The target is a G domain-containing protein from Porphyromonas.

Target sequence: MEKKEKKVIIGLWGPGGKGKSTTLNLLIELLGGTRRKGDQRVRLTYREKKIAITTYGDDKWQLQRNVDFFNEESCDIYVTATRTSGGSVVELEKFEKKIGAEIIWISKSSSTSYQELINERQAETIKDVLDSVIDEWE

Starting nanobody, numbered sequentially along the chain: EVKLVESGGGLVQPGGSLRLSCAASGSLSSLNIVGWYRQTPGKQRDLVADIGSDGIIDYGDSVKGRFTISRDNTKNTVYLQMNSLKPEDTAVYYCYGFTPGRGVYWGQGTQVTVSS

Every structure and change in binding described here is computed, not measured.

Problem: Suppose we introduce Y96R/V104L into the binder's CDR3. Tyr96 rests on the target's Val90, while Val104 touches Val89, Val90 and Glu93 and hydrogen-bonds to Glu93 through its backbone. What happens to binding?

Solution: Predicted binding decreases sharply, and no reliable pose emerges. A charge beside the nonpolar Val90 may be costly, or leucine may be too bulky, but the pair does not separate these possibilities.

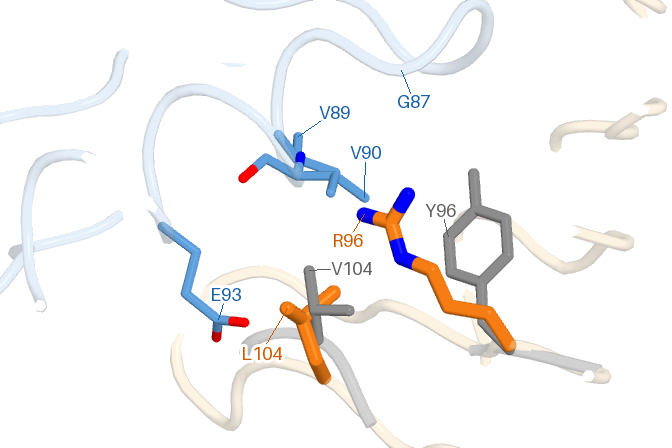
Y96R/V104L laid onto the earlier pose near Val89, Val90 and Glu93, with old side chains gray, new ones orange and target residues blue. Only one of the repeated predictions is pictured each time, with dashes for its possible hydrogen bonds; the discussion ignores those that don't recur across predictions.

Problem: In CDR2, Asp50 and Asp58 both touch the target's Ser85 and hydrogen-bond to the Gly86 backbone. Asp58 also hydrogen-bonds to Ser85 and forms a salt bridge with Arg83. Is there any binding penalty from D50E/D58Q?

Solution: Yes, a large one is predicted, and the binder's placement becomes uncertain. Both side chains lengthen and one loses its charge, which probably upsets closely spaced polar contacts.

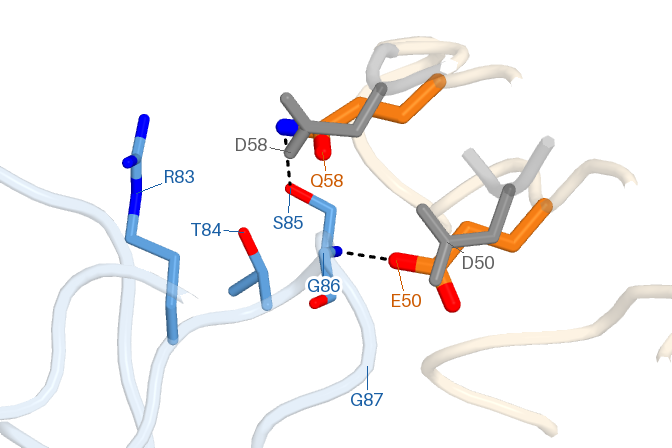
D50E/D58Q beside the target's Arg83, Ser85 and Gly86.

Problem: The binder's Phe98 and Pro100, in CDR3, both lie against the target's Trp13 and Trp105, and Phe98 also reaches Val89. What happens to binding if we go with F98E/P100N?

Solution: Binding is predicted to get much weaker, with no convincing complex. Polar groups are likely poor replacements for rings against this hydrophobic patch, though either edit could be responsible.

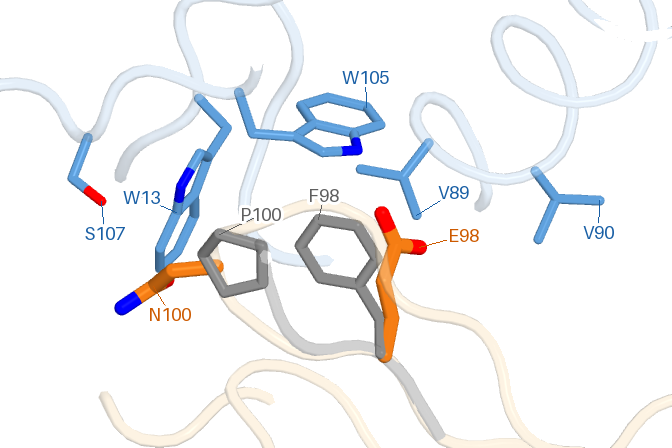
F98E/P100N laid onto the earlier pose near the target's Trp13, Val89 and Trp105.

Problem: Ile33 in CDR1 contacts the target's Thr84 and Val89, and the binder's Tyr96 contacts Val90. How does binding respond to I33V/Y96F?

Solution: Computed binding drops steeply, and the pose is unresolved. The edits remove only a methyl group and a hydroxyl, and the contacts do not explain so large a loss.

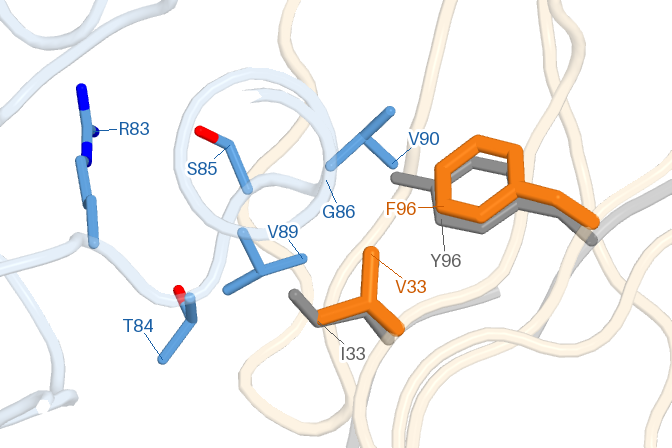
I33V/Y96F near the target's Thr84, Val89 and Val90.

Problem: Does N32D/I33D carry a penalty? In CDR1, Asn32 leans on the target's Trp13, and Ile33 on Thr84 and Val89.

Solution: It carries a heavy predicted penalty, leaving no trustworthy pose. Two adjacent carboxylates would plausibly give up water against this largely nonpolar surface for little return, though their separate costs are unknown.

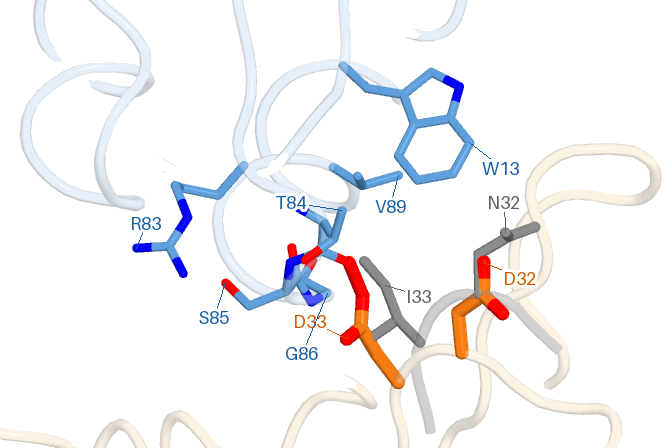
N32D/I33D near the target's Trp13, Thr84 and Val89.

Problem: The binder's Asp50 sits against the target's Ser85 and hydrogen-bonds to the Gly86 backbone. What if we go with D50L?

Solution: Modelled binding gets much weaker, and the binder finds no clear position. Leucine has a similar shape but cannot accept a hydrogen bond, so it may leave the target's backbone without a partner.

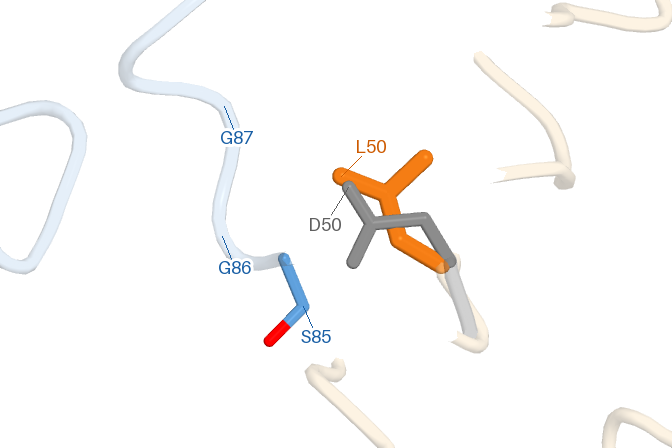
D50L laid onto the earlier pose beside the target's Ser85, Gly86 and Gly87.

Problem: Suppose we introduce P100F in CDR3, where the proline touches the target's Trp13 and Trp105. What happens to binding?

Solution: Predicted binding increases. Phe100 keeps both tryptophan contacts and reaches the target's Ser107, while the binder's Asp54 now also packs against Thr84. The larger, aromatic ring probably covers the tryptophan patch more fully. This design becomes the running best, so P100F is carried forward.

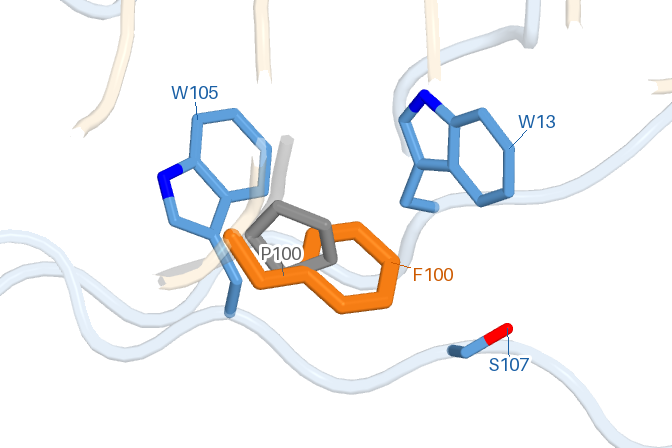
P100F with the target's Trp13, Trp105 and Ser107.

Problem: Ser53 in CDR2 only grazes the target's Trp13. Is there any penalty from S53E?

Solution: Yes, the predicted penalty against the running best is large, and no dependable pose remains. So faint a contact explains little, although a longer, charged side chain may fit poorly beside the tryptophan.

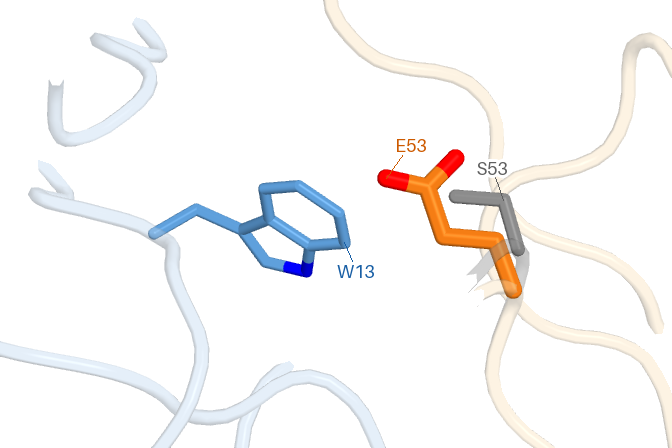
S53E near the target's Trp13.

Problem: In the running best, Asp58 forms a salt bridge with the target's Arg83 and touches Ser85 and Gly86. What happens if we go with D58Q alone?

Solution: Binding is expected to get far weaker, with the complex poorly defined. Neutral glutamine cannot keep the salt bridge, which suggests that the charge matters, perhaps along with aspartate's shorter reach. This edit alone could account for the earlier D50E/D58Q result.

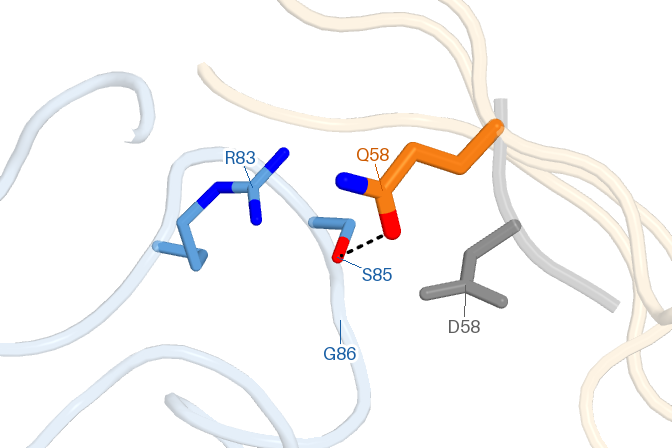
D58Q beside the target's Arg83, Ser85 and Gly86.

Problem: Suppose we introduce Y96D, replacing the CDR3 tyrosine that lies on the target's Val90. How does binding change?

Solution: Predicted binding decreases greatly, and the binder cannot be placed with confidence. Aspartate removes the ring and puts a charge near a hydrophobic side chain, and both changes are plausibly unfavorable.

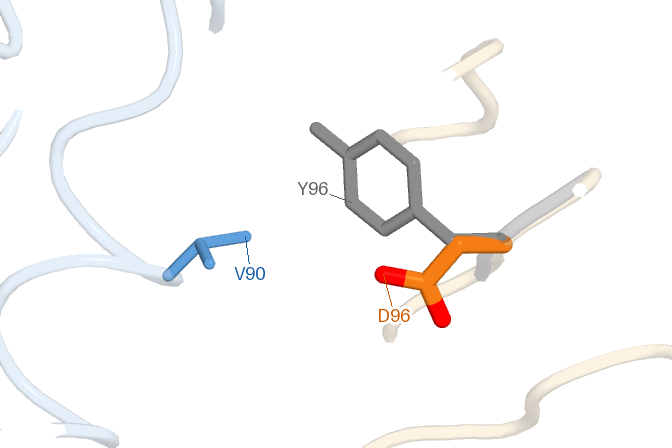
Y96D laid onto the earlier pose near the target's Val90.

Problem: Is there a penalty from Y96E, which puts a longer acid in place of the same tyrosine against the target's Val90?

Solution: Yes, a severe one is computed, again without a settled pose. Extra reach does not help. Every replacement of Tyr96 so far, including phenylalanine in a paired edit, has fared badly, so the tyrosine may also support the nanobody's own structure.

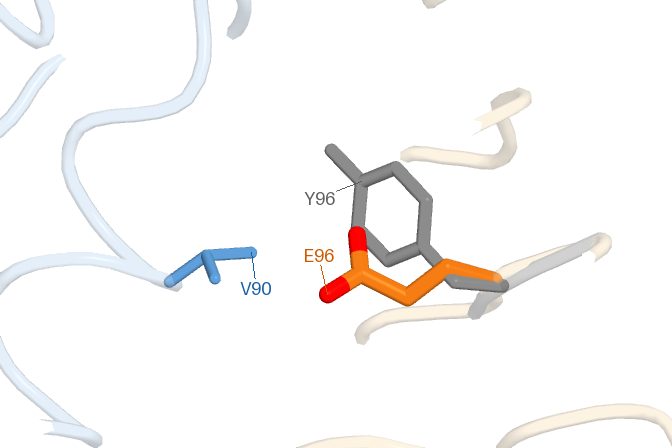
Y96E laid onto the earlier pose near the target's Val90.

Problem: The binder's Phe98 lies against the target's Trp13, Val89 and Trp105. What happens to binding with F98L?

Solution: It gets much weaker in the prediction, and no credible pose is found. Leucine is still hydrophobic, so the site seems to need phenylalanine's particular size and flat shape as well.

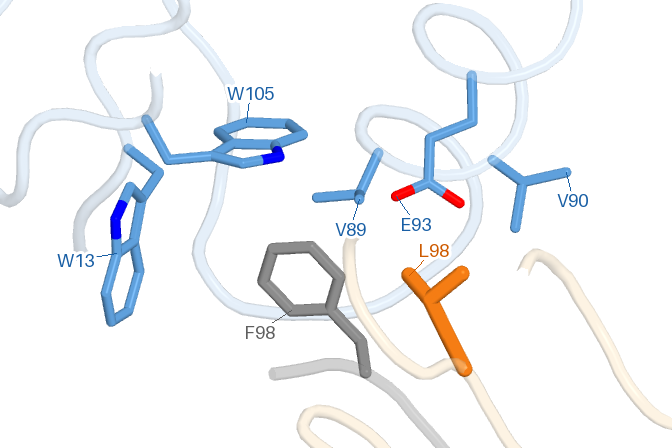
F98L among the target's Trp13, Val89 and Trp105.

Problem: Suppose we introduce I56S/V104T. Ile56 in CDR2 only brushes the target's Pro15, Arg83, Thr84 and Ser85. Val104 in CDR3 touches Val89, Val90 and Glu93, with a backbone hydrogen bond to Glu93. What happens to binding?

Solution: Predicted binding increases over the running best. Ser56 hydrogen-bonds to Thr84, and Thr104 keeps the backbone bond to Glu93 while adding another hydrogen bond to it. Position 104 gives up its packing, and the binder's Tyr96 and Trp106 lose contact with Val90. The small hydroxyl side chains probably repay these losses by finding polar partners, though neither edit can be credited alone. Both are carried forward in the new running best.

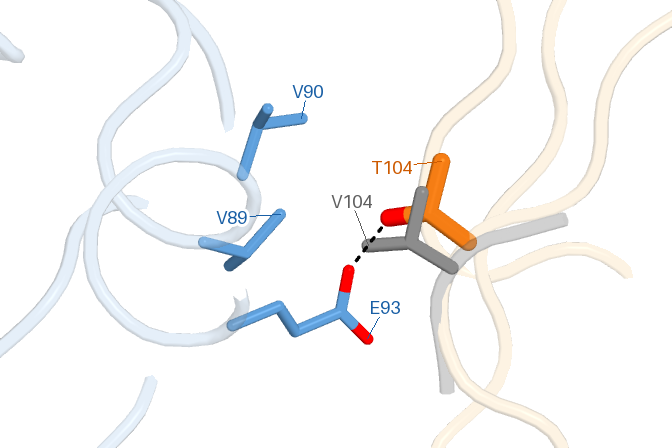
V104T near the target's Val89, Val90 and Glu93.

Problem: Gly103 in CDR3 makes only glancing contact with the target's Glu93. Is there any penalty from G103R?

Solution: Yes, a large one is predicted, and the pose becomes unreliable. Opposite charges nearby do not guarantee a salt bridge. Arginine may lack room, or the loop may need a backbone shape that glycine adopts more easily.

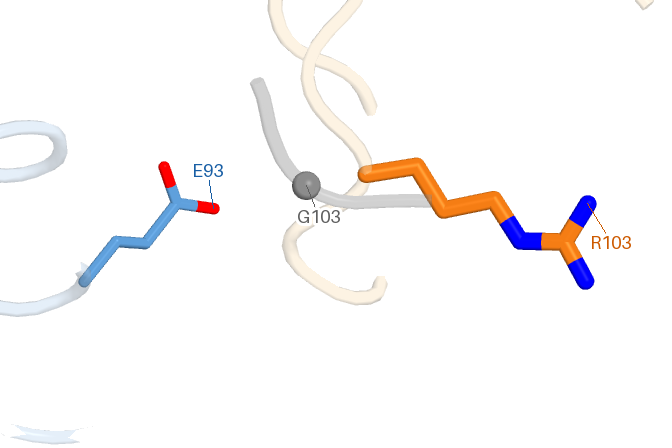
G103R laid onto the earlier pose near the target's Glu93.

Problem: In the running best, Phe98 touches the target's Val89, Glu93 and Trp105. What happens if we go with F98W?

Solution: Predicted binding gets far weaker. Trp98 packs against Trp13, Val89 and Trp105 and hydrogen-bonds to Glu93. The binder's Phe100 gains contact with the target's Ile106, while the binder's Asp58 loses contact with Ser85. These mostly added contacts do not explain the drop, though the larger ring may shift the binder out of its best fit.

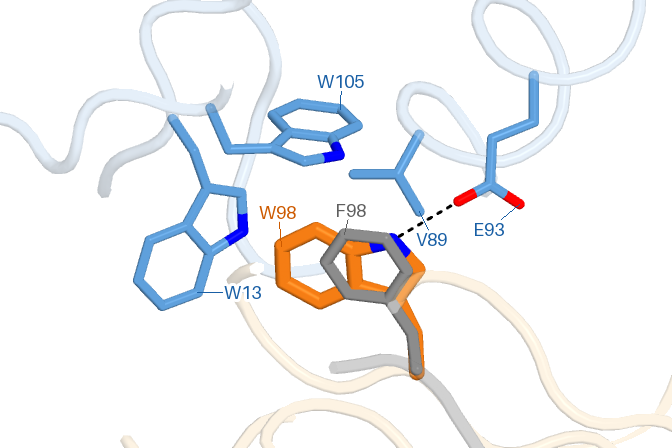
F98W among the target's Trp13, Val89, Glu93 and Trp105.

The best design overall carries I56S/P100F/V104T. It is predicted to bind far better than the start, with a confidently modelled interface.

Final sequence: EVKLVESGGGLVQPGGSLRLSCAASGSLSSLNIVGWYRQTPGKQRDLVADIGSDGSIDYGDSVKGRFTISRDNTKNTVYLQMNSLKPEDTAVYYCYGFTFGRGTYWGQGTQVTVSS

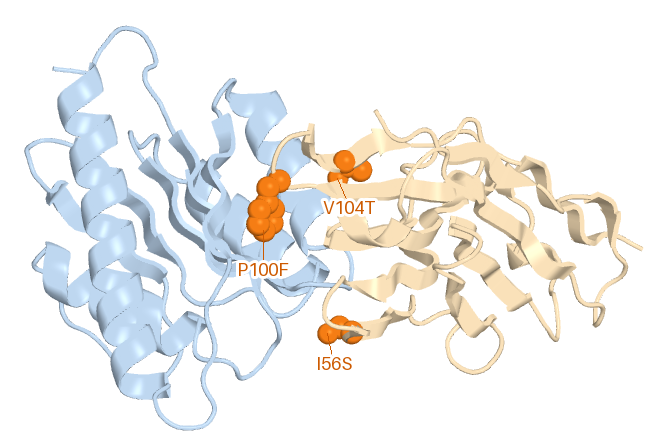
The final complex, with the target pale blue, the binder pale orange and the side chains that differ from the start as orange spheres.

The predictions favor a binder that covers the target's Trp13, Val89 and Trp105 with hydrophobic side chains, especially phenylalanine at binder positions 98 and 100. Size matters at 98, where both leucine and tryptophan are strongly disfavored. The binder's Asn32 and Ile33 border this patch and are best retained.

Along the target's Arg83 to Gly86 stretch, the predictions favor short polar side chains: Asp58 for the salt bridge with Arg83, Asp50 for the Gly86 backbone, and Asp54 and Ser56 for Thr84. Thr104 supplies a partner for the target's Glu93, though its benefit is seen only together with Ser56. The framework adds contacts that no edit tests, with Tyr37 on the target's Val90, Leu47 on Gly86 and Asp46 paired with Lys60.

The predictions argue against placing charges beside the hydrophobic patch, replacing the binder's Asp50 or Asp58, and putting long charged side chains at its Ser53 or Gly103. They also favor keeping Tyr96, even though it no longer packs against Val90 in the final model.